The target was a DUF4393 domain-containing protein from Lactobacillaceae.

Target sequence: MANFNPIPDETTNAALEPTAKALGDASGSLFTAGFHFIFDPLRKYNIRKEQELTDYANKIQNHITDIPEEYRDSSKVNIVLKAVDDSKFRLDDNEMQEAFARLIANALDKRTNKDFYPSYSDILSNMSYSEALTLKRIYSNPFSHVPISTKTSSNMDGSESYNLSPRTYLFDNKNDSSNQTNIAIDLLVHSGLVDVREDAWLTSPYFTKKYDAFEKLEKASPLASISPQRKIDFKKGVVSLTNFGTSFVKFIV

Starting minibinder sequence: MTSEEKSKLLTEAYEAGGNFELIQRKDGTATLVIGDNRIYLTADEVEEQRAKAAPDPEYSAYFN

Structure prediction before any mutation:
Amino acid sequence: MANFNPIPDETTNAALEPTAKALGDASGSLFTAGFHFIFDPLRKYNIRKEQELTDYANKIQNHITDIPEEYRDSSKVNIVLKAVDDSKFRLDDNEMQEAFARLIANALDKRTNKDFYPSYSDILSNMSYSEALTLKRIYSNPFSHVPISTKTSSNMDGSESYNLSPRTYLFDNKNDSSNQTNIAIDLLVHSGLVDVREDAWLTSPYFTKKYDAFEKLEKASPLASISPQRKIDFKKGVVSLTNFGTSFVKFIV
Amino acid sequence: MTSEEKSKLLTEAYEAGGNFELIQRKDGTATLVIGDNRIYLTADEVEEQRAKAAPDPEYSAYFN
Repeated sequence: MANFNPIPDETTNAALEPTAKALGDASGSLFTAGFHFIFDPLRKYNIRKEQELTDYANKIQNHITDIPEEYRDSSKVNIVLKAVDDSKFRLDDNEMQEAFARLIANALDKRTNKDFYPSYSDILSNMSYSEALTLKRIYSNPFSHVPISTKTSSNMDGSESYNLSPRTYLFDNKNDSSNQTNIAIDLLVHSGLVDVREDAWLTSPYFTKKYDAFEKLEKASPLASISPQRKIDFKKGVVSLTNFGTSFVKFIV
Repeated sequence: MTSEEKSKLLTEAYEAGGNFELIQRKDGTATLVIGDNRIYLTADEVEEQRAKAAPDPEYSAYFN
């Protein structure tokens, strides 16, 4: 194994060739030259392994060659090279490789690239795994909405309340009240991708069943002492994607 | 969009199998979600639709 050799292995060049061919002579040459400009220094200093670059190039070519030739917008390669540059420290994560490869391909696709914003690669490069996973879970939930509920103790007129449970996200597959998900949601709200309301709720039969099931489960586990002047209640809410969040997530899934 | 147009759209979505969602708020307003469309309903419009839906328990449940 030539691990200390800073000179590029031909394996990555072979993996870049289908992308270069798909983009045409001028744009393909520009993409290949830009990729080497970005990654050759990192390979030289052992920051990026040849296999990581080959795997990434293969993911990129798979998504680009899936674009029907009539929809390929090879004029956008300069914009795409910014996204390639933003990816350079994230390639030890296979899911991040895939997300950047999808972003690159969608930016080169006439059917989708009208909604492309250069900031998407910055957002993705700074996004933790937990944020990305949580964003995908929200997007995949019915209507891309997630009901939330918090068990509370309140006085009888509801003017004073405090939480008896953490905020619980009532995802389709299972409920989630983990601290990791709470932090991910806070960060997604800060980034403008997600909105959280605790003064609104979803009312279709599917969602009311989720709220009701949570409440039934929580009422079966009463806390040790509730004053006769207080009652158990539930603060309903909803998590949704913002317009910006919806646009962004469609580019990476 | 007029209240009549909102009412027609909502009725059509319900009759097409209930392929819509409502986000209701404490102030009595709501957002009607049909596909990618989001349509604001005033509190008066929500109450009008609740009254219209009342004879059909399955439909009226959307306005709880």

However plausible, the structures and binding effects described here were all predicted, not measured.

## Round 1: Y62H

Y62H ranked level with the starting design, which remained the running best. In the binder's third helix, tyrosine and histidine both rested against target S204 and P205 and hydrogen-bonded through their backbone to target T203, so either ring apparently served. The backbone of binder N64 gained a hydrogen bond to target W201, to no evident benefit.

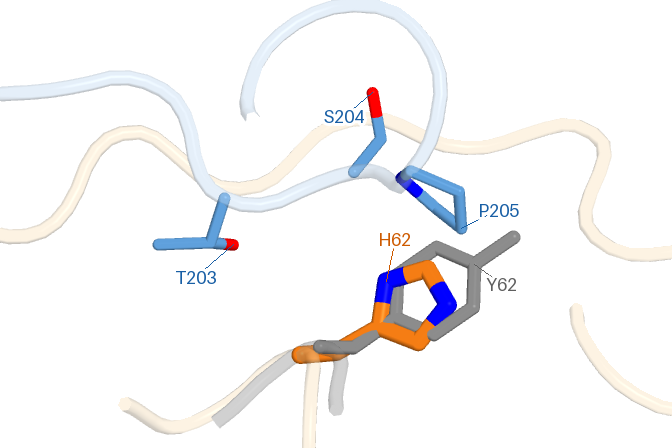
Y62H beside target T203, S204 and P205, with the old side chain in gray, the new one in orange and target residues in blue. Each close-up shows one of several predicted models, with close polar atoms joined by dashes; some don't hold up in repeat predictions, and the text doesn't count them.

## Round 2: Q24R

Q24R ranked higher and became the running best. On the binder's first strand, arginine kept glutamine's backbone pairing with target W201 and its packing against target W201 and T203, but lost the side-chain hydrogen bond to the threonine. Its long chain and flat, charged tip may have suited the tryptophan ring better. Binder N64 again bonded to target W201, although that contact had brought no gain with Y62H.

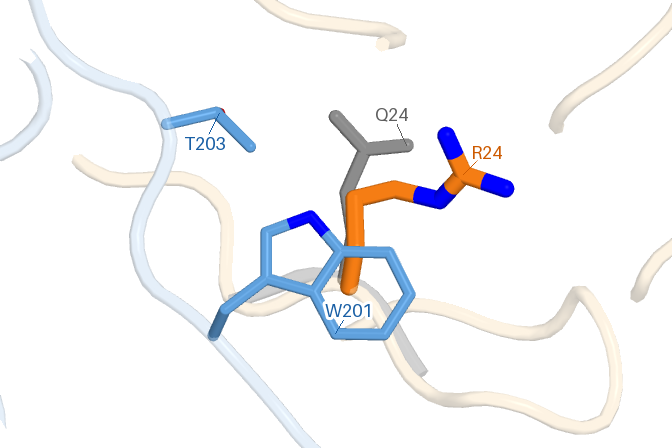
Q24R with target W201 and T203.

## Round 3: K26R

The ranking did not move appreciably with K26R, and lysine was kept. In the loop after the first strand, both residues lay against target D199 and paired with its backbone. Arginine added a hydrogen bond to the backbone of target E198, which seemed to count for little.

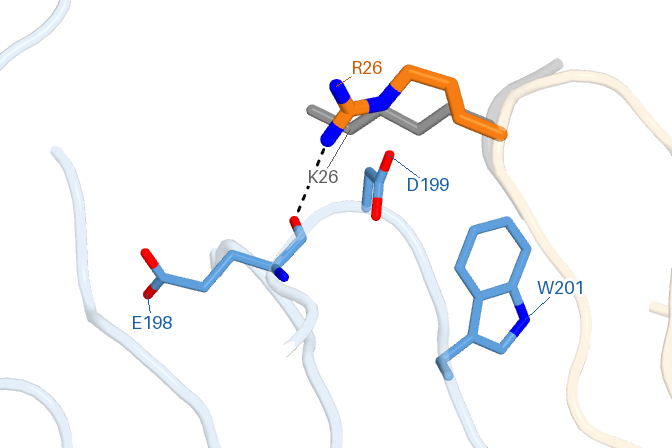
K26R near target E198, D199 and W201.

## Round 4: E21R

E21R ranked far lower than the running best. The first-strand glutamate had nestled against target L202, S204 and F207, hydrogen-bonding to the backbone of target T203 and S204 and to that serine's side chain. With arginine, the binder could not be placed reliably, so its new contacts were unknown. A longer, positive side chain probably fitted poorly where glutamate had accepted hydrogen bonds.

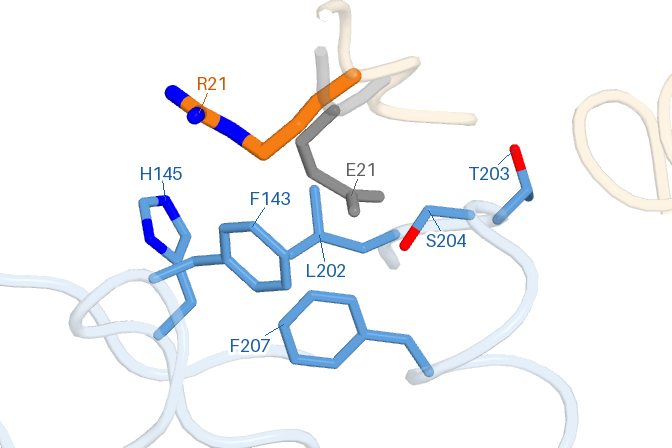
E21R among target F143, H145, L202, T203, S204 and F207.

## Round 5: S60L

S60L left the rank essentially unchanged and was not carried forward. Neither serine nor leucine at this third-helix position made lasting contact with the target, so the added hydrophobic surface presumably had nothing to bury against at the interface.

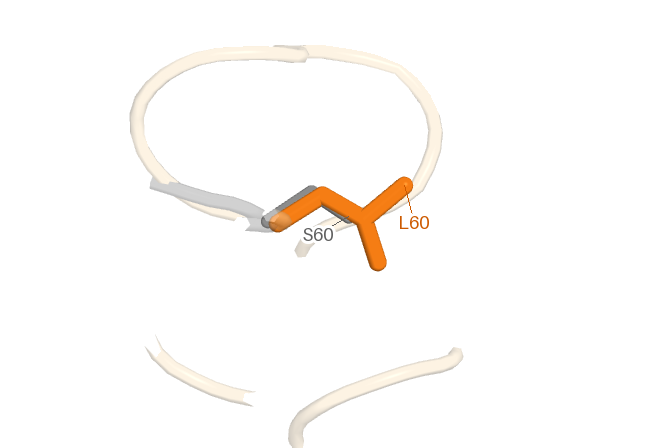
S60L, with no target residue near enough to be drawn.

## Round 6: R25H

With R25H, the design ranked about even with the running best, which stayed in place. The first-strand arginine had leaned on target A200 while sitting near the like charge of target R197. Histidine only grazed target R197, D199, A200 and W201. Relief from repulsion may have offset the loss of packing.

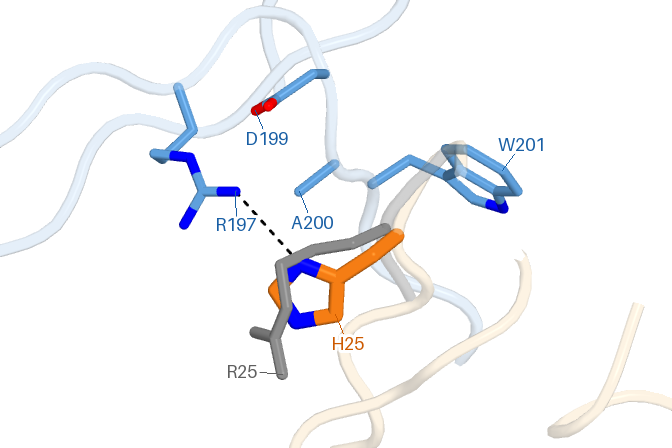
R25H alongside target R197, D199, A200 and W201.

## Round 7: L22K

L22K sent the design far lower in the ranking. Leucine, on the first strand, had bonded to target T203 through its backbone alone, and the lysine variant gave no trustworthy model of the complex. Since lysine offers the same backbone groups, those contacts did not explain the drop. The leucine side chain may have helped seat the strand within the binder's own fold.

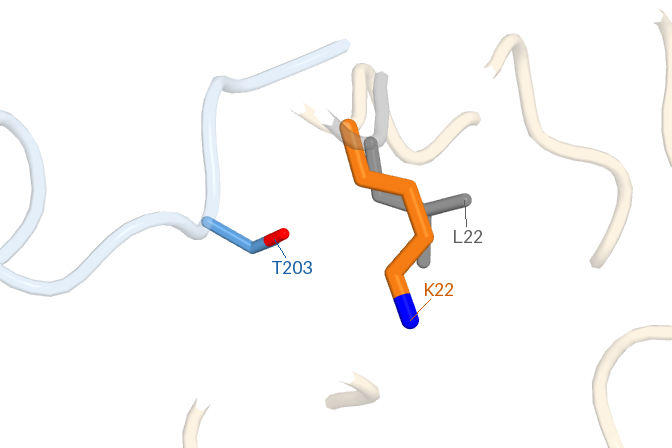
L22K next to target T203.

## Round 8: R38I

R38I ranked lower and was set aside. In the running best, this third-strand arginine only brushed target H145, and isoleucine made no persistent target contact. So light a contact hardly accounted for the result, but a short, branched, nonpolar side chain may have been unable to engage the polar groups nearby.

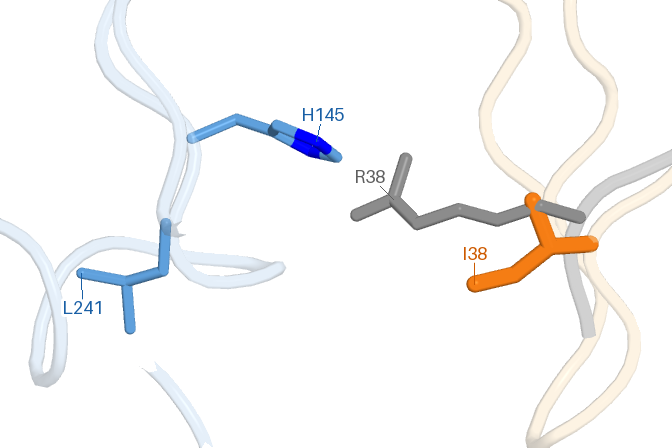
R38I with target H145 and L241.

## Round 9: K26D

K26D made no real difference to the rank, so lysine again stayed. Aspartate preserved both the backbone pairing and the packing with target D199, despite bringing a negative charge beside an acidic residue. Together with K26R, this suggested that the position worked mainly through its backbone.

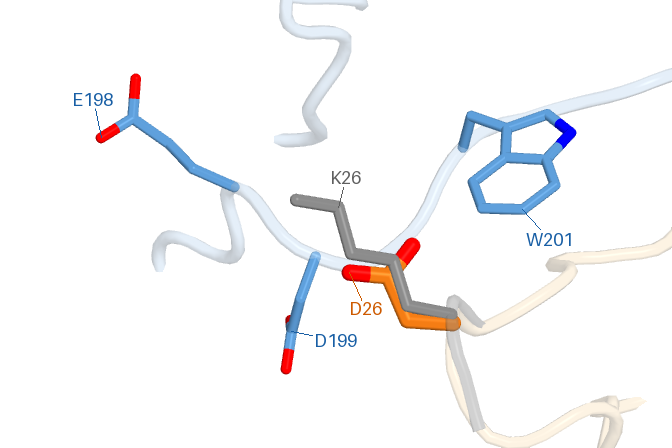
K26D beside target E198, D199 and W201.

## Round 10: A61S

A61S ranked on a par with the running best and was not adopted. Alanine and serine at this third-helix position each made only glancing contact with target T203, and the added hydroxyl found no hydrogen-bonding partner on the target.

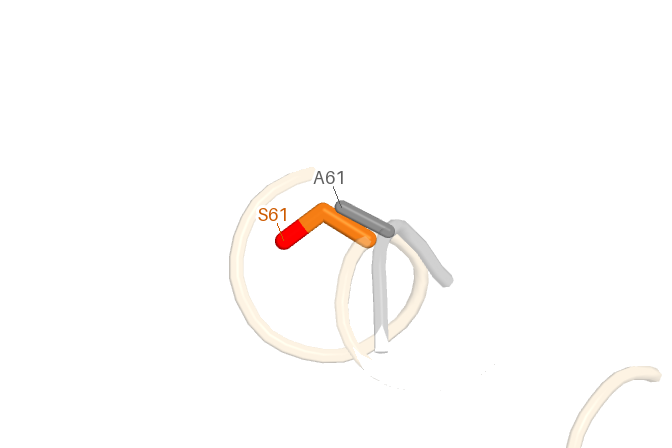
A61S, with no target residue close enough to appear.

## Round 11: I23V

I23V ranked far higher, and the design carrying I23V+Q24R became the running best. In the middle of the first strand, isoleucine had pressed against target H145. Valine, one carbon smaller, lay in light contact with target H145, A200, W201, L202 and V238. Elsewhere, binder R25 gained packing against target R197, and binder L22 lost a hydrogen bond to target T203 while keeping its backbone pairing.

Isoleucine may have been slightly too bulky for this spot. Valine retains the branching that favors a strand and could have let the two chains settle together more comfortably, though the contacts alone did not account for so large a gain.

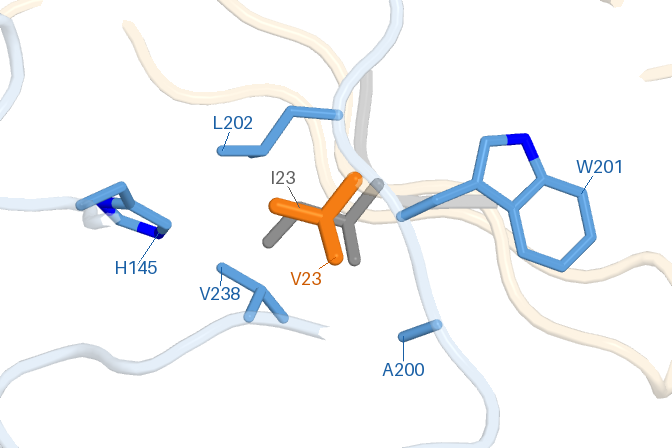
I23V among target H145, A200, W201, L202 and V238.

## Round 12: R38Q

The rank held steady with R38Q, and arginine was retained. In the new running best, binder R38 hydrogen-bonded to the backbone of target L241, whereas glutamine merely skimmed target H145. That bond therefore looked dispensable, at least when the replacement was also flexible and polar.

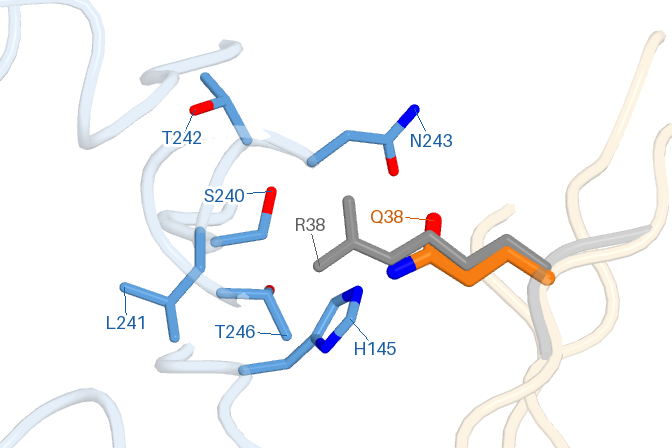
R38Q with target H145, S240, L241, T242, N243 and T246.

## Round 13: R25H

R25H, now made on the I23V+Q24R background, again ranked about the same and was not kept. Arginine's packing against target R197 and A200 gave way to faint contacts with target R197, D199, A200 and W201, and binder L22 regained its extra hydrogen bond to target T203. As before, lost packing and reduced charge repulsion may have cancelled out.

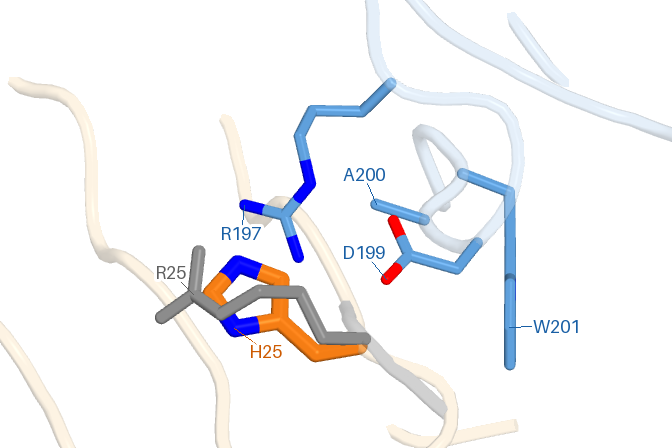
R25H near target R197, D199, A200 and W201.

## Round 14: F20Y

F20Y came out lower than the running best. In the loop before the first strand, phenylalanine had lightly touched target F143 and S204. Tyrosine kept only the touch on target F143, while binder L22 recovered its extra bond to target T203. These small shifts left the result unexplained, although the added hydroxyl may have been awkward to accommodate at the interface edge.

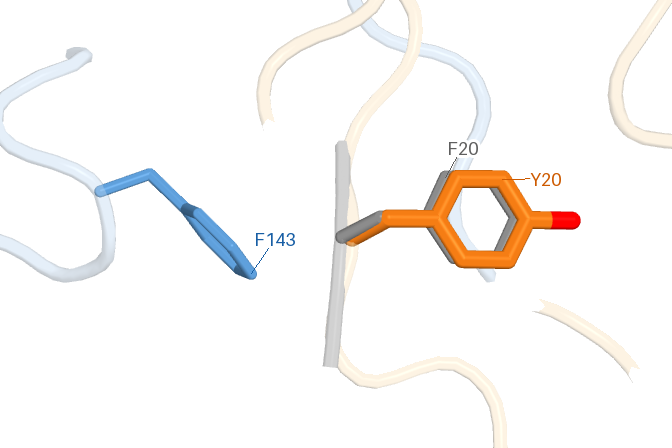
F20Y next to target F143.

## Round 15: L22Y

The L22Y variant ranked far lower. Tyrosine maintained the backbone pairing with target T203 and even added a backbone hydrogen bond to it, but binder D36 lost its salt bridge with target K250. The large ring may have disturbed the binder's own packing and shifted the loop carrying D36. A structural role for leucine would also fit the result for L22K.

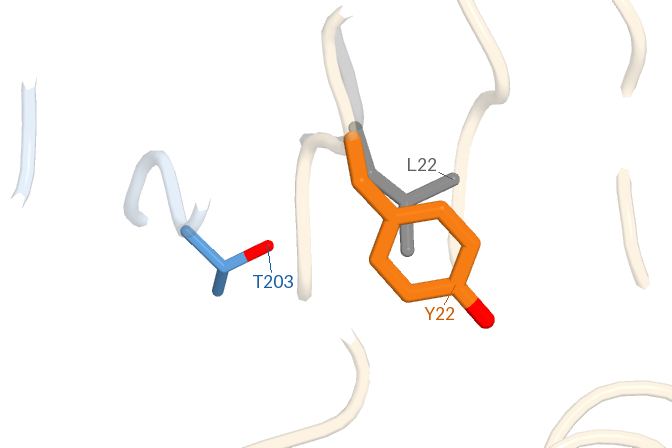
L22Y beside target T203.

## Round 16: R38V

R38V lowered the rank, leaving the running best unchanged. Valine lost arginine's hydrogen bond to the backbone of target L241 and made no stable contact in its place. Other losses accompanied it: binder R25 against target R197, binder V33 against target H145, and the salt bridge from binder D36 to target K250. With isoleucine also disfavored and glutamine tolerated, the likely problem was a nonpolar side chain branched close to the backbone.

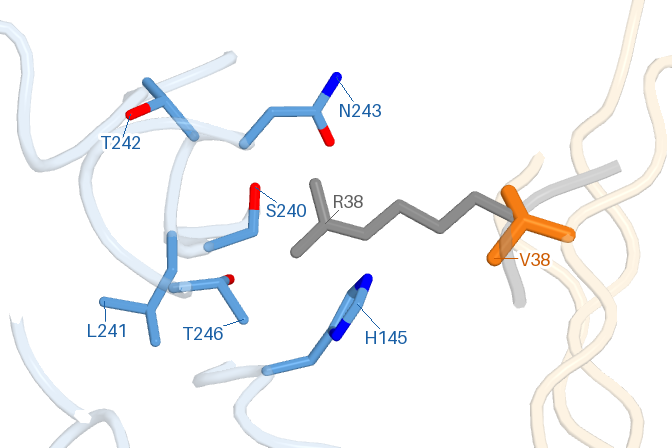
R38V with target H145, S240, L241, T242, N243 and T246.

## Round 17: E21S

E21S ranked roughly equal to the running best and did not replace it. Serine gave up glutamate's hydrogen bonds to target T203 and S204 and its packing against target L202 and F207. It stayed against target F143 and formed a hydrogen bond to target H145, which may have compensated. The fall with E21R thus seemed to reflect arginine's bulk or charge more than a strict need for glutamate.

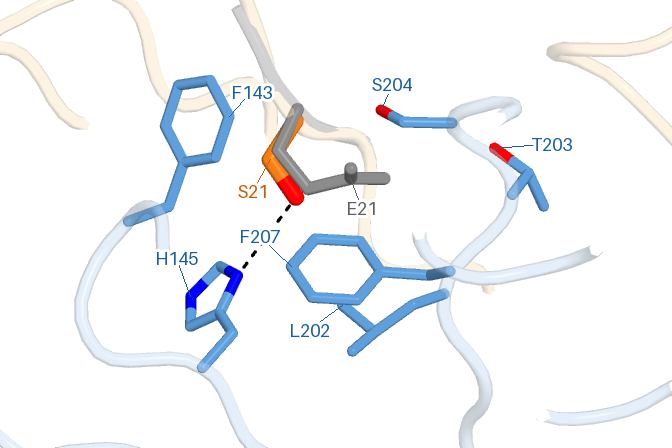
E21S among target F143, H145, L202, T203, S204 and F207.

## The final design and what the target favored

The best design overall carried I23V+Q24R. It ranked far higher than the start, and its interface was predicted with confidence.

Final sequence: MTSEEKSKLLTEAYEAGGNFELVRRKDGTATLVIGDNRIYLTADEVEEQRAKAAPDPEYSAYFN

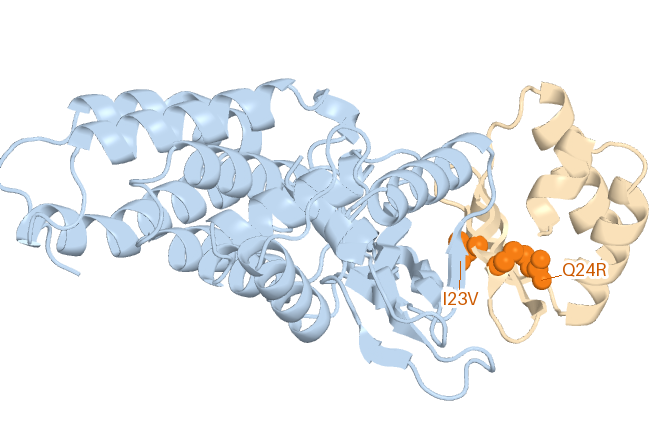
The whole final complex, with the target in pale blue, the binder in pale orange and the side chains changed by I23V+Q24R as orange spheres.

The predictions favored a binder strand laid along the target from D199 to T203, with the backbones of binder L22, R24 and K26 paired to target T203, W201 and D199, respectively. Along that strand, they preferred valine to the bulkier isoleucine at position 23, and arginine to glutamine at position 24, against target W201. Leucine was strongly preferred at binder position 22, perhaps to support the fold. Position 21 accepted glutamate or serine, both able to hydrogen-bond to the target.

Around the strand, the predictions favored phenylalanine over tyrosine at binder position 20 and a flexible polar residue, arginine or glutamine, at position 38. The final model also placed binder V33 against target F143 and H145, binder D36 in a salt bridge with target K250, and the backbone of binder N64 bonded to target W201, though none of these binder residues was mutated. Either tyrosine or histidine at binder position 62 covered target S204 and P205, and binder positions 25, 26, 60 and 61 tolerated the substitutions tried.

The changes to avoid, by these predictions, were above all arginine at binder position 21 and lysine or tyrosine at 22, followed by isoleucine or valine at 38 and tyrosine at 20. An extra hydrogen bond was a poor guide to rank, and the fit of side chains along the paired strand appeared to matter more.